# Side-chain replacements in a nanobody designed against a Rieske domain

The target was a Rieske 2Fe-2S domain-containing protein from Gammaproteobacteria.

Target sequence: MTIICSIADLSEGQPKIIEVAGMGSLIVLLKRGQTQVFKNRCPHANARLNADSDNILAYDEYHIYCQLHGAQFDPYTGQCVLGPCRGQGLTRLSSAVEKGLVVLKDFDQPDIV

Starting nanobody, numbered sequentially rather than by an antibody scheme: QVQLVESGGGLVQAGGSLRLSCAASGRTSSIMVNGWFRQAPGKEREFVAAILRSDGSTYYADSVKGRFTISRDNAKNTVYLQMNSLKPEDTAVYYCAAKAFTPSGGTIRVETYWGQGTQVTVSS

All structures and outcomes described here were computed from models of the interface, not measured.

## S54E and G106D

The first variant combined S54E in CDR2 with G106D in CDR3, and predicted affinity fell. Originally, S54 had grazed target K99 and L101, while the backbone of G106 had formed a hydrogen bond with target D54. The variant could not be placed reliably on the target. Repulsion between the new aspartate and target D54 was a plausible cause, but the effects of the two replacements could not be separated.

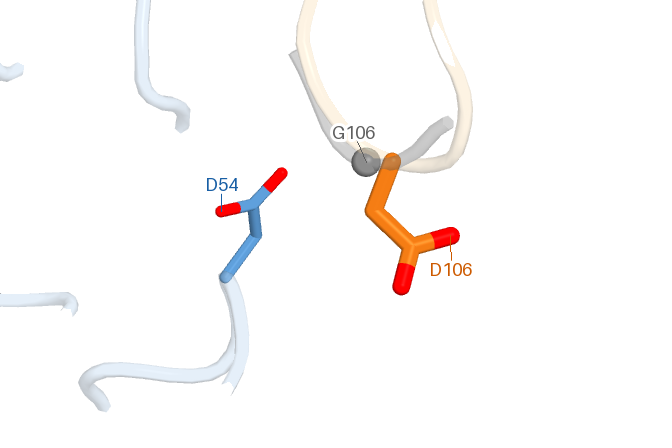
G106D is shown beside target D54, with the old side chain in gray, the new one in orange and target residues in blue. In every panel, a dashed line is a polar contact in that particular model; the text goes by what most predictions agree on, which may be fewer bonds.

## S57Q

The CDR2 replacement S57Q was computed to be unfavorable relative to the starting design. Serine had made only glancing contact with target K99. The longer glutamine may have been difficult to accommodate there, although the model was too uncertain to show its contacts.

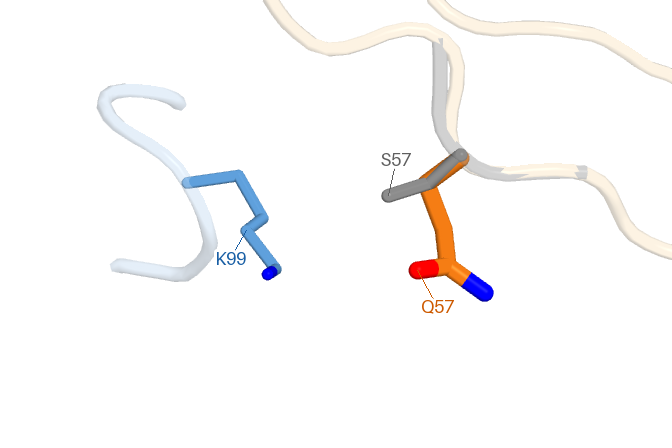
S57Q is shown near target K99, with the variant laid onto the earlier design's pose.

## P103I and G106N

With P103I and G106N together in CDR3, predicted affinity rose. P103 had lacked a consistent partner, whereas isoleucine rested against target D9. N106 lay against target K16 and D54, hydrogen-bonded to K16 and to the backbones of target P15 and D54, and paired its own backbone with that of target I17. Nearby, binder I108 lost contact with target D9 and K16.

A neutral amide can both donate and accept hydrogen bonds, which probably suited a site flanked by opposite charges. Neither replacement could be credited alone, and both were carried forward in the best design so far.

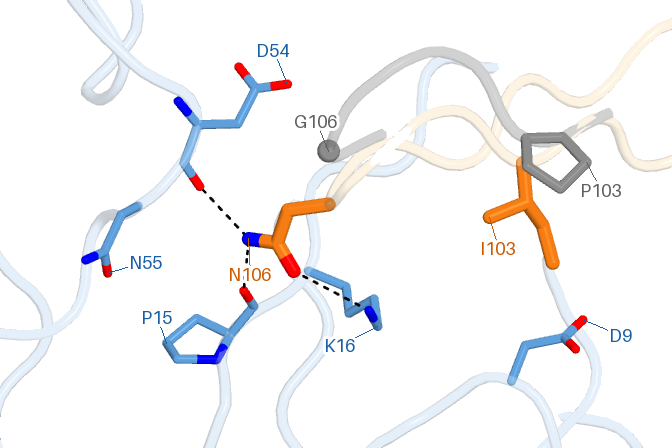
G106N and P103I are shown with target D9, P15, K16, D54 and N55.

## M32L

M32L in CDR1 was predicted to be harmless but brought no clear gain. Methionine had no stable contact with the target, while leucine reached target C5 and S6. Added contact thus did not guarantee a better design, and methionine was retained.

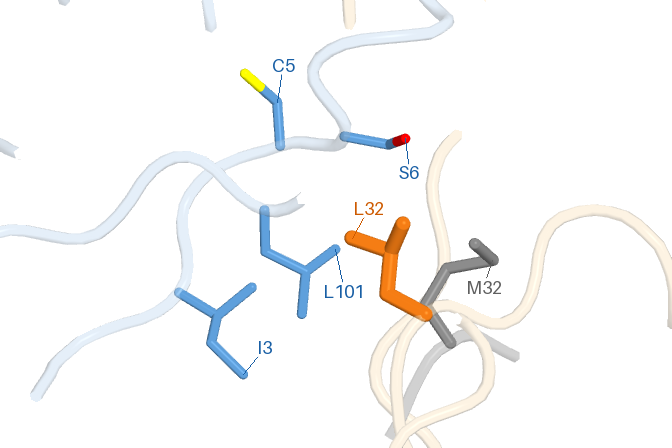
M32L is shown with target I3, C5, S6 and L101.

## F101Y

The calculation disfavored F101Y in CDR3. The phenylalanine ring had lain against target I4 and C5, and with tyrosine no dependable model of the complex emerged. Tyrosine extends the ring by a hydroxyl group, for which there may have been too little room beside this target strand.

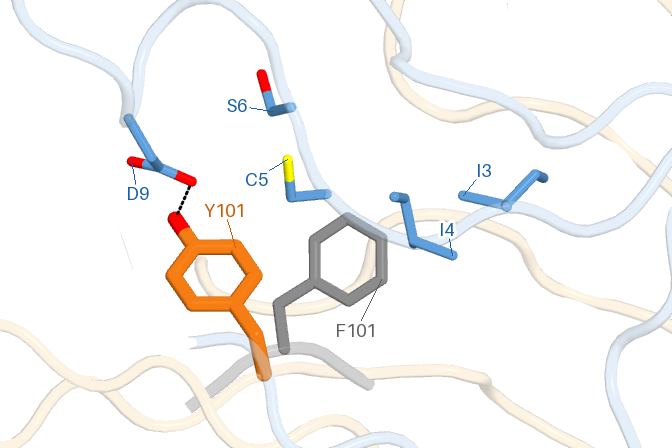
F101Y is shown with target I3, I4, C5, S6 and D9.

## T112V

T112V, near the end of CDR3, was computed to be favorable. Threonine had rested against target V113, a contact that became more tenuous with valine. Elsewhere, binder N106 gained contact with target Q14 and a hydrogen bond from its backbone to target D54, but lost its bond to target P15. Binder T107 lost a hydrogen bond to target D54.

Exchanging a hydroxyl for a methyl group may have suited the nonpolar neighbor, although the contacts offered no clear explanation. T112V joined the best design so far.

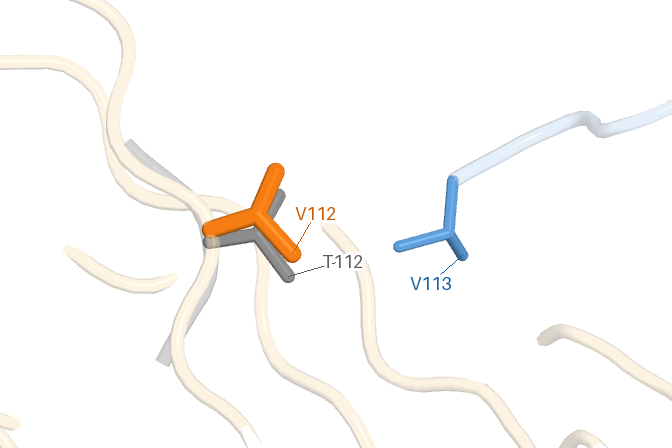
T112V is shown beside target V113.

## L52M

Predicted affinity fell with L52M in CDR2. Leucine had nestled against target K99 and L101, while methionine left both for target I3. New contacts elsewhere, including one between binder A50 and target I112, did not compensate. The compact, branched leucine seemed to fit its site better than a longer, flexible chain, and it was kept.

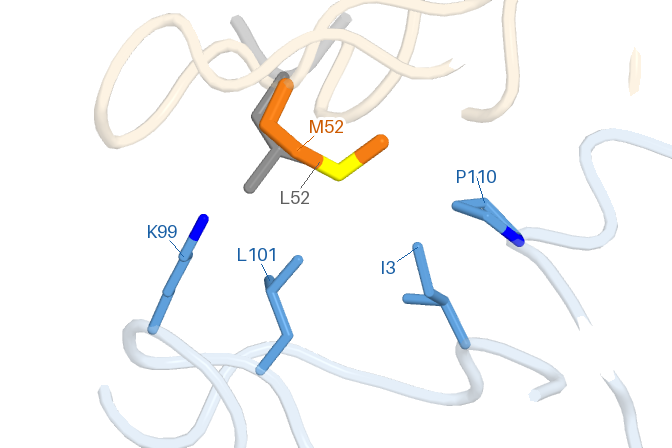
L52M is shown with target I3, K99, L101 and P110.

## V110H

The CDR3 replacement V110H was predicted to be harmful. Valine had lain against target V20 and made backbone hydrogen bonds with the backbones of target E19 and A21. Histidine kept V20 and E19 and also reached target I4, hydrogen-bonding to its backbone. However, the bond to A21 disappeared, as did one between binder K99 and the backbone of target I3. The larger, polar ring had apparently disturbed existing bonds in making its own, so valine stayed.

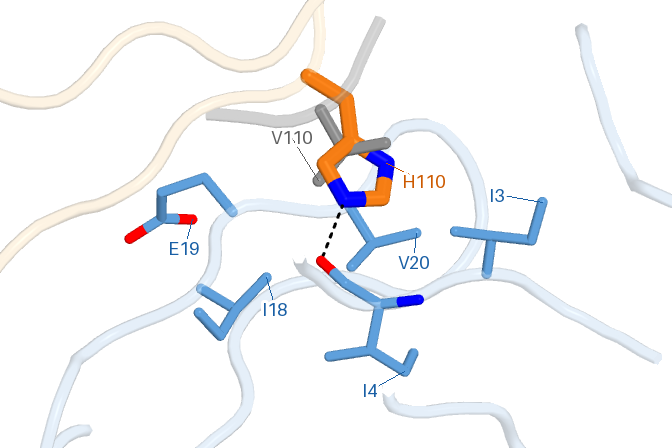
V110H is shown with target I3, I4, I18, E19 and V20.

## L52W and T107I

The pairing of L52W in CDR2 with T107I in CDR3 was disfavored by the calculation. Tryptophan kept contact with target L101 and reached target I3 but, like methionine, gave up target K99. At binder position 107, threonine had touched target I17, whereas isoleucine lay against the charged target D54. The backbone of binder N106 also lost its hydrogen bond to that aspartate. Either replacement could have been responsible, and neither was kept.

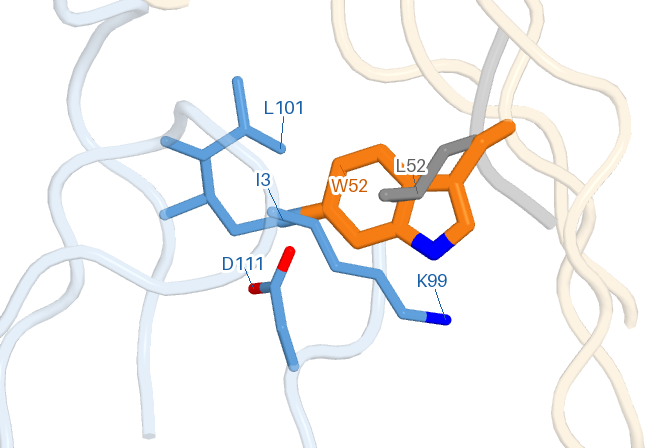
L52W is shown with target I3, K99, L101 and D111.

## G105S

G105S in CDR3 caused a large fall in predicted affinity. Glycine had only brushed target K16 and D54, yet the serine variant could not be positioned with any certainty. Glycine permits backbone conformations that are costly for other residues, so its contribution may have been to the shape of the loop.

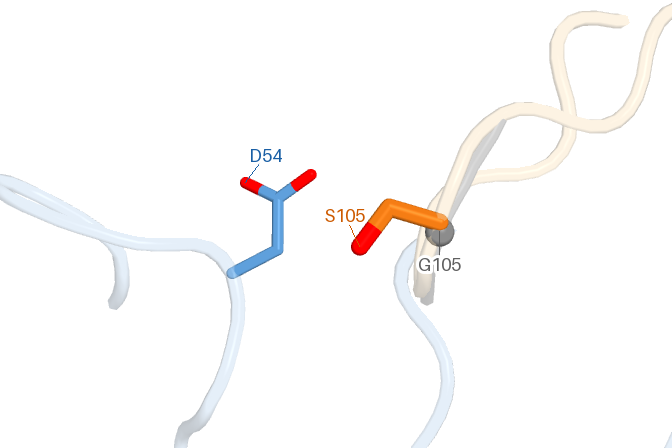
G105S is shown near target D54.

## F101T

With F101T, predicted affinity rose sharply. The phenylalanine's contacts with target I4 and C5 were lost, and threonine merely skimmed target D9. Binder T107 also lost contact with target I17. The gains appeared in CDR1, where M32 now settled against target I3, C5 and L101.

Removing the ring had probably made room for the methionine, an interpretation consistent with the unfavorable result for tyrosine. A side chain could therefore touch the target and still stand in the way of a better arrangement. F101T was carried forward in the best design so far.

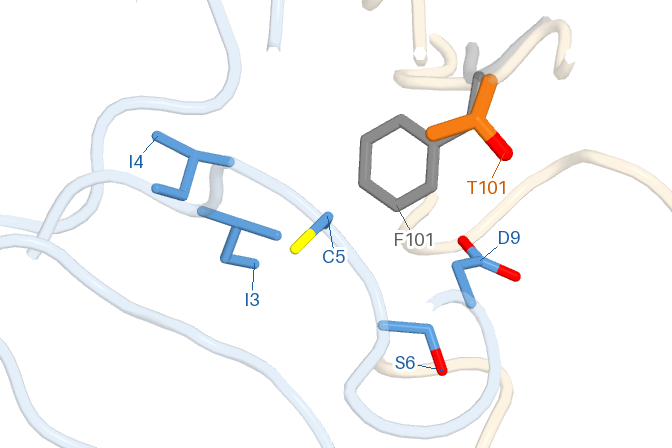
F101T is shown with target I3, I4, C5, S6 and D9.

## M32L revisited

In this new setting, M32L again left predicted affinity essentially unchanged. Methionine now spanned target I3, C5, S6 and L101, while leucine reached only I3 and C5. Either hydrophobic side chain seemed adequate for the patch, and M32 remained.

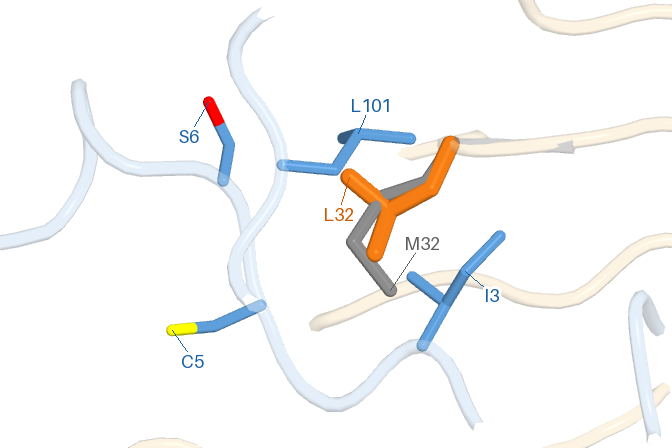
M32L is shown again with target I3, C5, S6 and L101.

## N34T

The calculation was indifferent to N34T in CDR1. Asparagine had grazed target I112, and threonine instead grazed target V113. Binder V33 and Y59 gained contacts with these nonpolar target residues, while binder K99 and W114 lost some. The changes appeared to offset one another, and the replacement was not adopted.

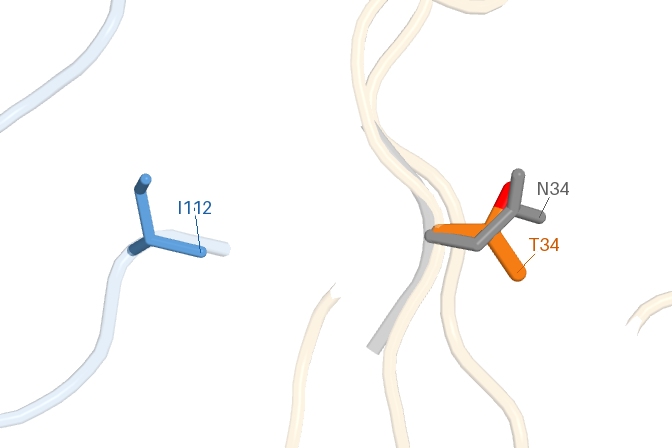
N34T is shown near target I112.

## R109F

R109F in CDR3 was computed to be neutral. Both arginine and phenylalanine lay against target E19. Binder T107 regained contact with target I17, while binder I108 lost target K16. Although arginine beside glutamate might suggest an important charge pair, the result implied that the charge was dispensable. Arginine was left in place.

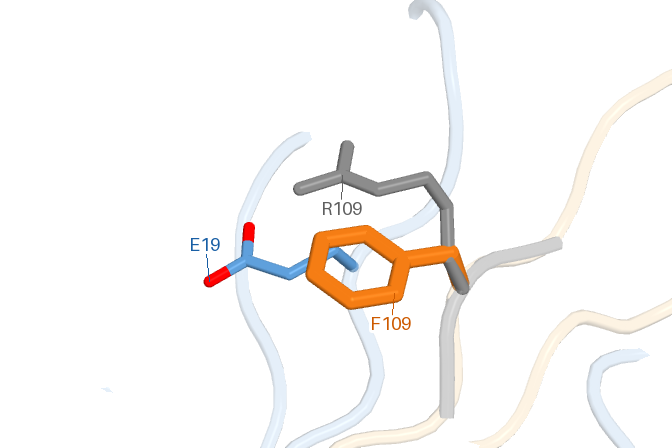
R109F is shown beside target E19.

## E111Y

The CDR3 replacement E111Y was computed to be strongly unfavorable. Glutamate had made only marginal contact with target A21, and the tyrosine variant yielded no trustworthy arrangement on the target. The ring's bulk or the loss of charge might have mattered, but the contacts did not establish a cause.

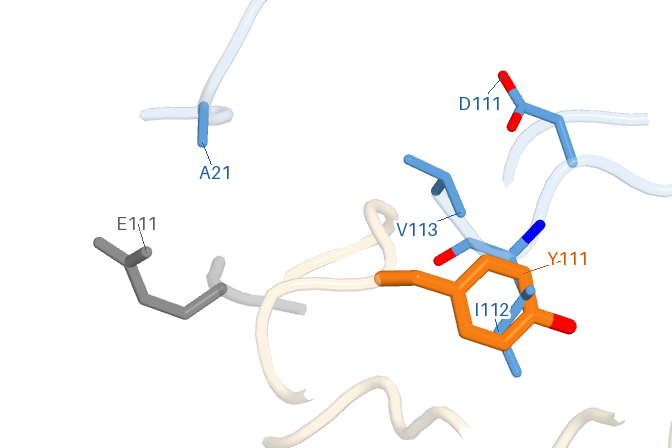
E111Y is shown with target A21, D111, I112 and V113, with the variant laid onto the earlier design's pose.

## G105I

Predicted affinity fell with G105I. Where glycine had lightly touched target K16 and D54, the backbone of isoleucine hydrogen-bonded to K16, as did that of binder S104. In exchange, binder N106 lost its hydrogen bond to K16 and shifted its contacts toward target N55, and binder M32 lost target L101.

As with serine, the loop may have needed glycine's conformational freedom. Bulk alone was an insufficient explanation, because the smaller serine had fared worse. Glycine was retained.

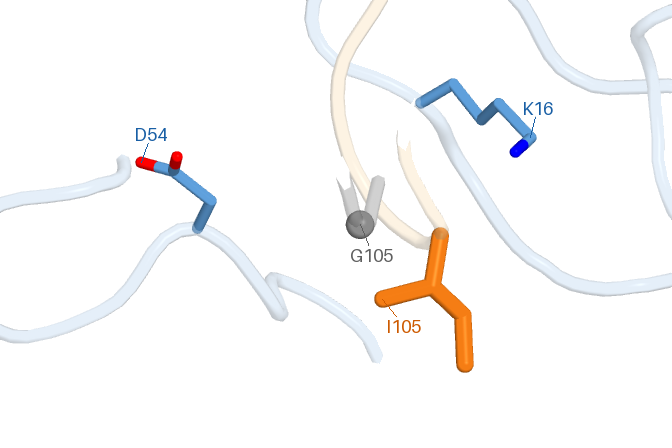
G105I is shown with target K16 and D54.

## The final design

The best design overall carried F101T, P103I, G106N and T112V. Its interface was modelled with confidence, and its predicted affinity was far higher than that of the starting nanobody.

Final sequence: QVQLVESGGGLVQAGGSLRLSCAASGRTSSIMVNGWFRQAPGKEREFVAAILRSDGSTYYADSVKGRFTISRDNAKNTVYLQMNSLKPEDTAVYYCAAKATTISGNTIRVEVYWGQGTQVTVSS

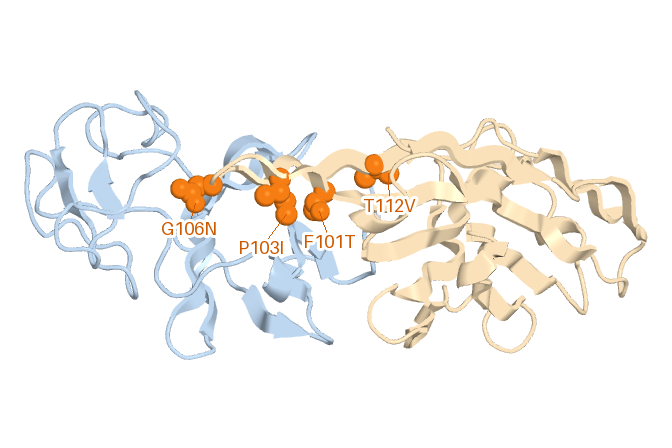
The whole final complex is shown with the target in pale blue, the binder in pale orange and the side chains that differ from the start as orange spheres.

## What the target wanted from a binder

The predictions favored a CDR3 that ran alongside a target strand, with binder N106, I108 and V110 making backbone hydrogen bonds to target I17, E19 and A21. Branched nonpolar side chains at binder positions 108 and 110 covered target I18 and V20. Asparagine at 106, between target K16 and D54, was favored in combination with isoleucine at 103, beside target D9.

Around target I3, C5 and L101, the calculations favored a small residue at binder position 101, methionine or leucine at 32, and leucine at 52, which also reached target K99. Target I112 and V113 were covered by nonpolar binder residues, including V33, F37, W114 and the favored valine at 112. Binder K99, never itself replaced, hydrogen-bonded to the backbones of target I3 and D111. Binder positions 34 and 109 tolerated the alternatives tried.

The predictions argued against replacing glycine at binder position 105, and against aromatic rings at 101 or 111, histidine at 110, glutamine at 57 and methionine at 52. The pairs S54E with G106D and L52W with T107I were also disfavored. Overall, the models favored side chains that preserved the backbone pairing and left their neighbors room to reach the target.